The target is a DNA-binding response regulator from Streptosporangiales.

Target sequence: MCCGRHAEVLTQAHDAIRVVGDSLRVQQRLLALLNAACEEIRAECSPDPLPGGRREDAGHPAARYGLTGRERRVLELVAAGLTNRKIARLLRISEKTVRNHLHAVFAKLGVRSRTEAALVAVRENLLNG

Starting binder: SKEEKIERLRELISMMKEVRELSKEKYEKSGNLSYVLAARGVHEGIVDEIVEIVKELLKDPSEEAYEAIMEAVEAIKEGNKEIEELEKEAQ

The predicted pose of the binder on its target:
């Protein structure tokens, strides 16, 4: 049903790319379109912050990776889309401490970024209800 | 490098689709609303990273870069719609 519209969009994208070259005006237009799409996403409500951290339960799936309770809590908040600043404010710790927790989480999960850490949390059922 | 950034952009597009599909599946099996929150949160985080890469690619654009950028724009729009639908189902 939507295949015809996708083909039309792709054809238009190919035509624009063939024409666009180094045009600054077109580059600014593309960036403006992407910024508008991002602003629409960010205008929606943020997830509610979760309560402060607690010690990790030995039976929890996160214990398999060696995550402490605070590290699992930080991971949950990252997966919920909170920035380090908001996480720090919620947990009443510094942004530096949040970054330190995230570095430990990355090492324990074997990932290189917060996005990958959040994906692993979903894949491995590390999130609480 | 430019090629590494394009590869990362396509990787992020794939991850954005994967997290939505996986979060929906896990929510439907468990009723755990954390997966609905994760779908939204991870999508927003991926979009932020995509925007930063696009800004860098537009400093020295190529035909392949423009193709990847257009793919990313469509993926973001599709993701917005699908996440809204998931959130309505969870209400």
């Amino acid at each position: 049903m939507c295949c015809g519209r996708h083909a039309e969009v792709l054809t238009q994208a190919h035509d624009a790319i063939r024409v666009v070259g180094d045009s600054l005006r077109v580059q600014q237009r593309l960036l403006a379109l992407l910024n508008a799409a991002c602003e629409e996403i960010r205008a929606e409500c943020s997830p509610d912050p979760l309560p402060g951290g607690r010690r990790e339960d030995a039976g929890h799936p996160a214990a398999r990776y060696g995550l402490t309770g605070r590290e699992r809590r930080v991971l949950e908040l990252v997966a919920a889309g909170l920035t380090n600043r908001k996480i720090a404010r919620l947990l009443r710790i510094s942004e530096k401490t949040v970054r330190n927790h995230l570095h430990a989480v990355f090492a324990k999960l074997g990932v290189r970024s917060r996005t990958e850490a959040a994906l692993v949390a979903v894949r491995e059922n590390l999130l609480n209800g | 490098s430019k090629e590494e950034k394009i590869e990362r952009l396509r990787e992020l597009i794939s991850m954005m689709k994967e997290v939505r599909e996986l979060s929906k599946e896990k929510y439907e099996k468990s009723g755990n609303l954390s997966y609905v929150l994760a779908a939204r949160g991870v999508h927003e985080g991926i979009v932020d990273e995509i925007v930063e890469i696009v800004k860098e690619l537009l400093k020295d654009p190529s035909e392949e870069a423009y193709e990847a950028i257009m793919e990313a724009v469509e993926a973001i729009k599709e993701g917005n719609k699908e996440i809204e639908e998931l959130e309505k189902e969870a209400q």

All structures and effects described here are computed predictions, assessed at the binding interface rather than measured.

## Round 1: position 58

The first replacement is leucine 58 to asparagine, in the binder's second helix. The starting design has no reliable placement on the target, so Leu58 has no known partners. Predicted affinity is much higher, and this becomes the baseline. Asn58 only grazes target His6 and Leu10, too little to explain the gain.

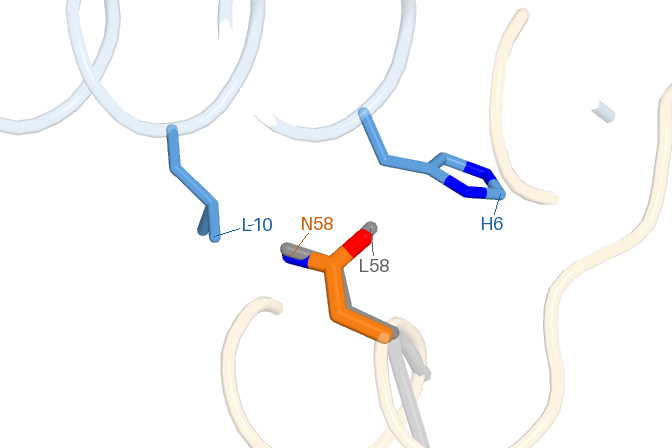
Leucine 58 to asparagine beside target His6 and Leu10, with the old binder overlaid on the new pose (old side chain gray, new orange, target blue). In every panel, a dashed line is a polar contact in that particular model; some don't hold up in repeat predictions, and the text doesn't count them.

## Round 2: position 41

Binder Gly41, in helix 2, brushes target Ala79, Ala80 and Gly81. Changing glycine 41 to alanine is predicted to be neutral, so the baseline stays. Ala41 also grazes target Val78, while the binder shifts and loses packing on target Thr115 and Leu119. A methyl group seems tolerable here.

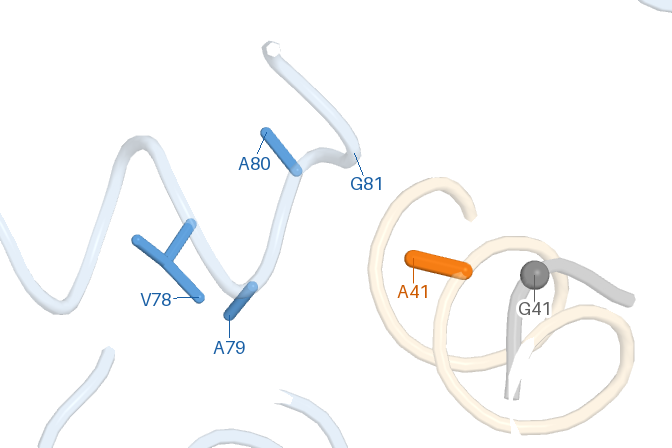
Glycine 41 to alanine, with target Val78, Ala79, Ala80 and Gly81.

## Round 3: positions 19, 41, 73 and 88

This round combines valine 19 to isoleucine, glycine 41 to alanine, valine 73 to histidine and lysine 88 to glutamate. In helix 1, Val19 packs against target Leu119 and Val122, while Gly41 skims target residues 79 to 81. In helix 3, Val73 grazes target Val9, Gln12 and Ala13, and Lys88 has no lasting partner.

Predicted affinity increases, and all four enter the baseline. Ile19 keeps the same hydrophobic partners, Ala41 adds a light touch on target Val78, His73 rests against target Val9, and Glu88 stays free. The binder shifts, again losing packing on target Thr115 and Leu119, but its Ala38 gains a backbone-to-backbone hydrogen bond with target Ala79. No single replacement can take the credit.

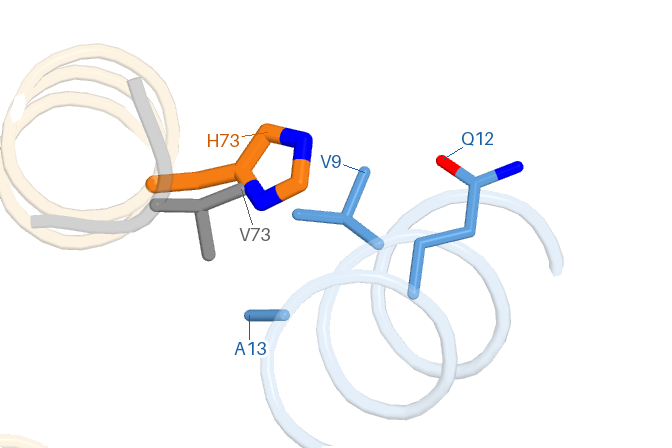
Valine 73 to histidine, with target Val9, Gln12 and Ala13.

## Round 4: position 45

Next is glycine 45 to threonine, where helix 2 lightly touches target Thr115. Predicted affinity drops sharply, and the baseline is kept. The variant has no dependable docking position, perhaps because a branched side chain cannot fit where glycine lets the helix approach.

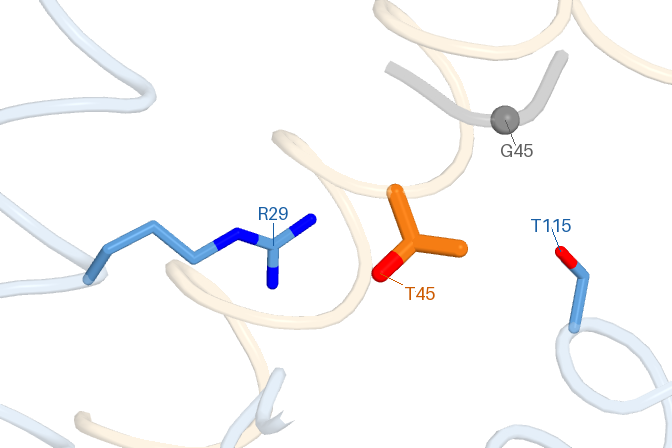
Glycine 45 to threonine, with target Arg29 and Thr115.

## Round 5: position 87

Glutamate 87 to lysine reverses a charge in helix 3, at a residue with no persistent target contact. This is predicted to be strongly deleterious and is dropped. Lys87 grazes target Leu34, and the binder moves so that its Arg40 meets target Asn35, Cys38 and the Ala80 backbone. These contacts do not explain the loss.

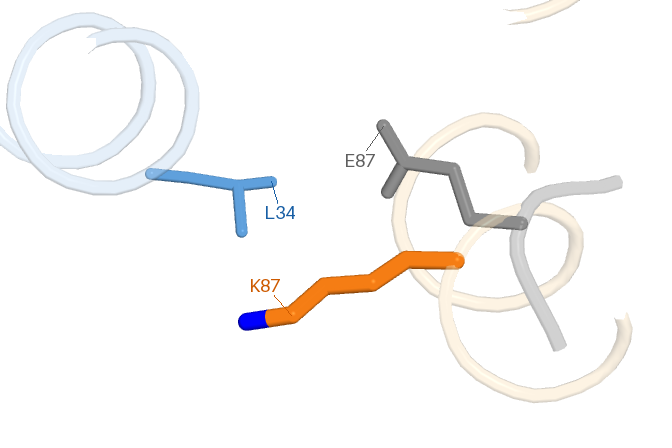
Glutamate 87 to lysine near target Leu34, with the old binder overlaid on the new pose.

## Round 6: position 54

Valine 54 to asparagine replaces a helix 2 side chain that packs against target Leu10. Predicted affinity is higher, making this the baseline. Asn54 only skims target Leu10 and Ala13, so the benefit may come from the accompanying shift in pose.

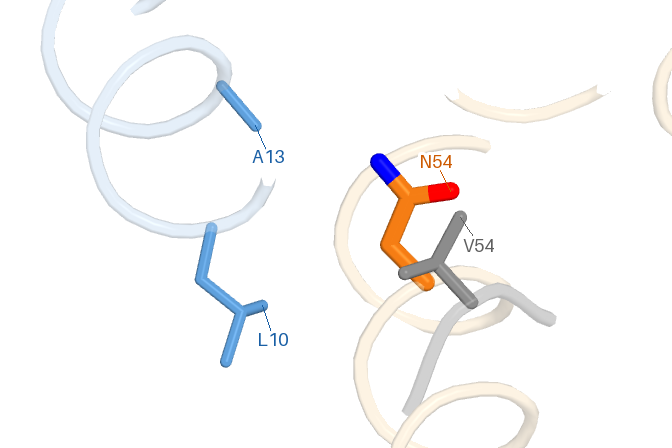
Valine 54 to asparagine, with target Leu10 and Ala13.

## Round 7: position 38

Alanine 38 to arginine alters the helix 2 residue whose backbone hydrogen-bonds to target Ala79. Predicted affinity is much lower, so Ala38 stays. Arg38 packs against target Ala79, Val122 and Leu127, but that bond disappears, as do those from binder Lys26 and Asn32 to the target backbone. The shift also brings binder Glu11 near the like-charged target Glu116. Arginine's bulk probably pries apart a close fit.

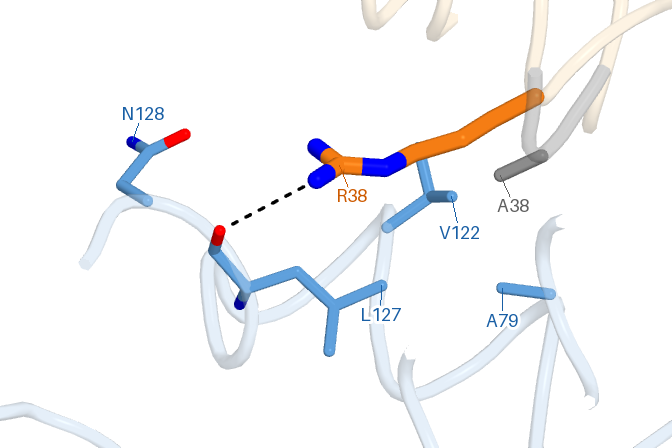
Alanine 38 to arginine, with target Ala79, Val122, Leu127 and Asn128.

## Round 8: position 37

Binder Leu37, in helix 2, lies against target Leu30 and Ala80. With leucine 37 to histidine, predicted affinity decreases, and the baseline stands. His37 merely brushes target Ala79 and Ala80, although binder Ser34 gains a hydrogen bond to the target's Asn128 backbone in the shifted pose. A polar ring seems a poor match for this nonpolar patch.

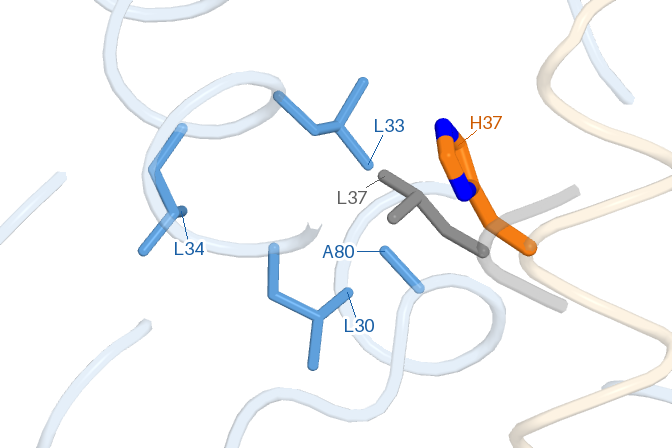
Leucine 37 to histidine, with target Leu30, Leu33, Leu34 and Ala80.

## Round 9: position 40

Arginine 40 to tyrosine changes a helix 2 residue that just reaches target Val20. The replacement is predicted to be deleterious and is not kept. The binder moves, and Tyr40 grazes target Ser23, Leu24 and Gln27. The ring apparently finds no firm packing to make up for the lost charge or flexibility.

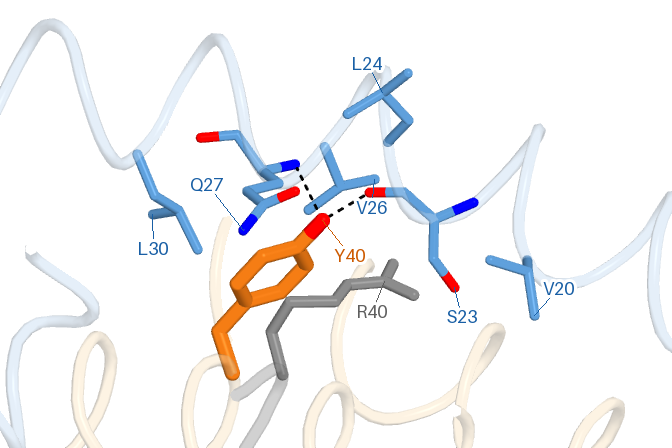
Arginine 40 to tyrosine, with target Val20, Ser23, Leu24, Val26, Gln27 and Leu30.

## Round 10: position 18

Binder Glu18, in helix 1, forms a salt bridge with target Arg123. On changing glutamate 18 to alanine, predicted affinity falls steeply, so the glutamate remains. Ala18 has no lasting contact, though binder Leu22 gains packing on target Val122 as the pose shifts. Losing the charge pair is the likely cost.

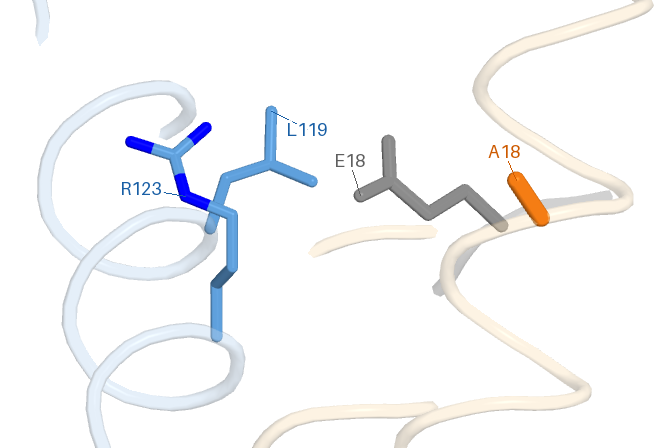
Glutamate 18 to alanine, with target Leu119 and Arg123.

## Round 11: position 23

Serine 23 to histidine enlarges a helix 1 residue that lightly touches target Val122. Predicted affinity is far lower, leaving the baseline unchanged. The variant cannot be placed reliably on the target, which suggests there is too little room for a ring.

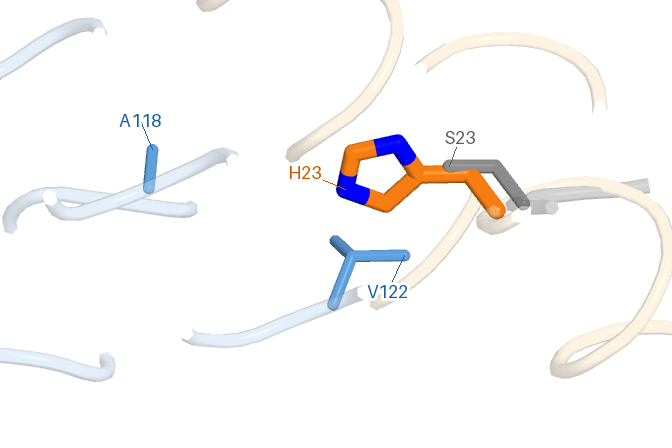
Serine 23 to histidine, with the variant overlaid on the earlier pose beside target Ala118 and Val122.

## Round 12: position 41

Binder Ala41 skims target Val78 through Gly81. Alanine 41 to aspartate is predicted to be highly deleterious and is discarded. The binder shifts, and Asp41 presses against target Ala79 and Gly81. Since glycine and alanine both suit this spot, the likely problem is a larger, charged group losing water without gaining a partner.

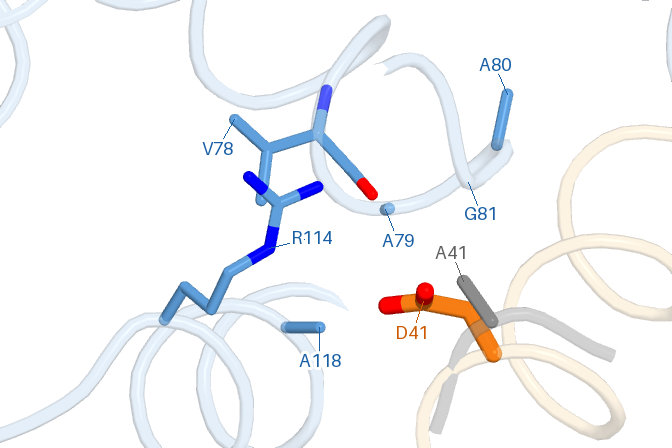
Alanine 41 to aspartate, with target Val78, Ala79, Ala80, Gly81, Arg114 and Ala118.

## Round 13: position 37

Leucine 37 to lysine returns to the residue resting on target Leu30 and Ala80. Predicted affinity decreases greatly, and Leu37 stays. Lys37 keeps Ala80 and forms a salt bridge with target Glu39, but the displaced binder loses its packing from position 37 to target Leu30 and from Leu22 to target Arg123. The new charge pair apparently cannot repay that loss.

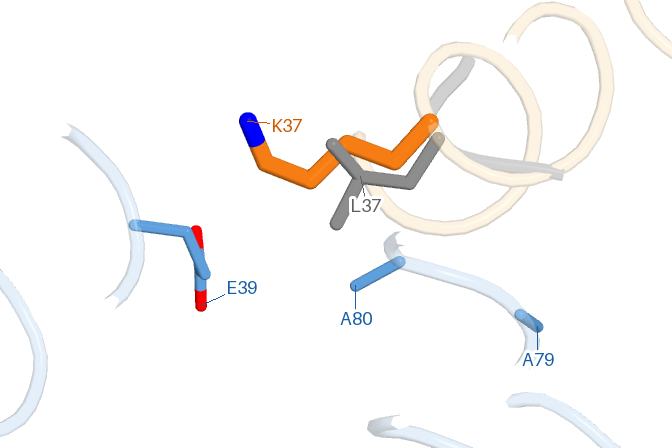
Leucine 37 to lysine near target Glu39, Ala79 and Ala80, with the old binder overlaid on the new pose.

## Round 14: positions 33, 35, 44 and 69

The replacements are leucine 33 to glutamine, tyrosine 35 to glutamate and glutamate 44 to phenylalanine in helix 2, plus isoleucine 69 to glutamine in helix 3. Binder Leu33 packs against the target's own Leu33, Tyr35 against target Val122 and Leu127, Glu44 against target Val20, and Ile69 against target Val9.

Predicted affinity is much lower, and none is kept. Glu35 grazes target Asn125, and the other three lose steady contact. The binder shifts toward target Thr115 and Glu116, giving up contacts with Leu127 and Ala80. Lost hydrophobic packing is a plausible cause, but the individual effects cannot be separated.

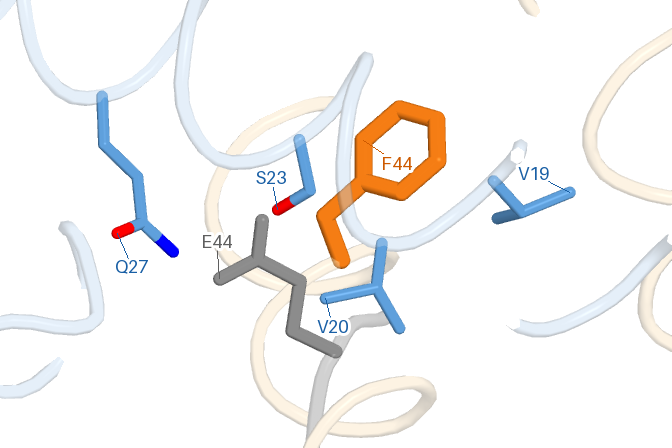
Glutamate 44 to phenylalanine, with target Val19, Val20, Ser23 and Gln27.

## Round 15: position 37

Leucine 37 to methionine again changes the side chain facing target Leu30 and Ala80. Predicted affinity increases, and this becomes the baseline. Met37 retains both partners and adds target Arg29. In the adjusted pose, binder Tyr27 and Asn32 hydrogen-bond to target Arg25 and Arg29 respectively, and binder Leu33 packs against Arg25. Unlike histidine and lysine, methionine is nonpolar, and its flexible chain probably extends the contact while preserving the Leu30 packing.

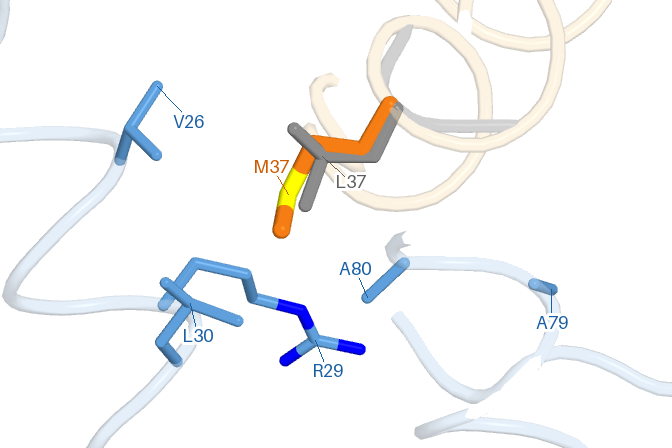
Leucine 37 to methionine near target Val26, Arg29, Leu30, Ala79 and Ala80, with the old binder overlaid on the new pose.

## Round 16: position 33

Binder Leu33 now sits against target Arg25, Val26 and Arg29. Leucine 33 to isoleucine leaves predicted affinity essentially unchanged, so the baseline holds. Ile33 has the same partners, and binder Met37 picks up target Val26. Either hydrophobic shape seems to fit.

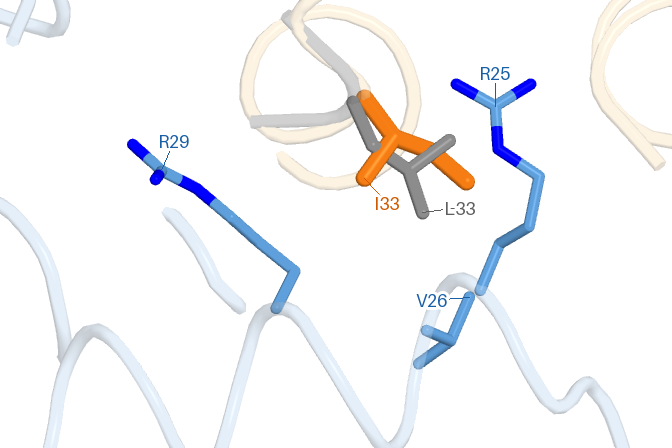
Leucine 33 to isoleucine, with target Arg25, Val26 and Arg29.

## What the predictions favor

The best design is the round 15 baseline, with a confidently modelled interface and much higher predicted affinity than the start. It carries Ile19, Met37, Ala41, Asn54, Asn58, His73 and Glu88.

Final binder: SKEEKIERLRELISMMKEIRELSKEKYEKSGNLSYVMAARAVHEGIVDEIVEINKELNKDPSEEAYEAIMEAHEAIKEGNKEIEELEEEAQ

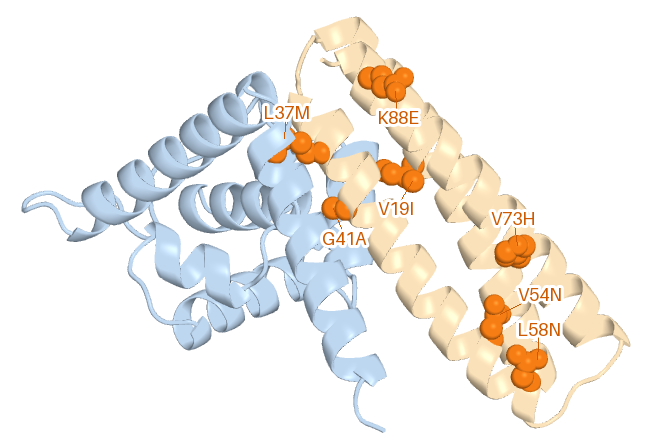
The final complex, with the target pale blue, the binder pale orange and side chains that differ from the start as orange spheres.

The predictions favor hydrophobic cover for target Ala118, Leu119, Val122 and Leu127, supplied by binder Met15, Ile19, Tyr35 and Val42. Binder position 37 does best with flexible, nonpolar methionine against target Arg29, Leu30 and Ala80, and position 33 accepts leucine or isoleucine.

Around this packing, they favor an acidic side chain at binder position 18 to pair with target Arg123. The final model also pairs binder Arg8 with target Glu116. Hydrogen bonds link binder Lys26 to target Asn125 and the Val122 and Arg123 backbone, binder Tyr27 and Ala90 to target Arg25, and binder Asn32 and Ser34 to target Arg29.

Small residues are preferred at binder positions 23, 38, 41 and 45, with Ala38 bonding to the target's Ala79 backbone. The models argue against bulk at those sites, polar or charged side chains at 37, tyrosine at 40 and lysine at 87. Asparagine at 54 and 58 is also predicted to help, although neither is among the final interface's main contacts.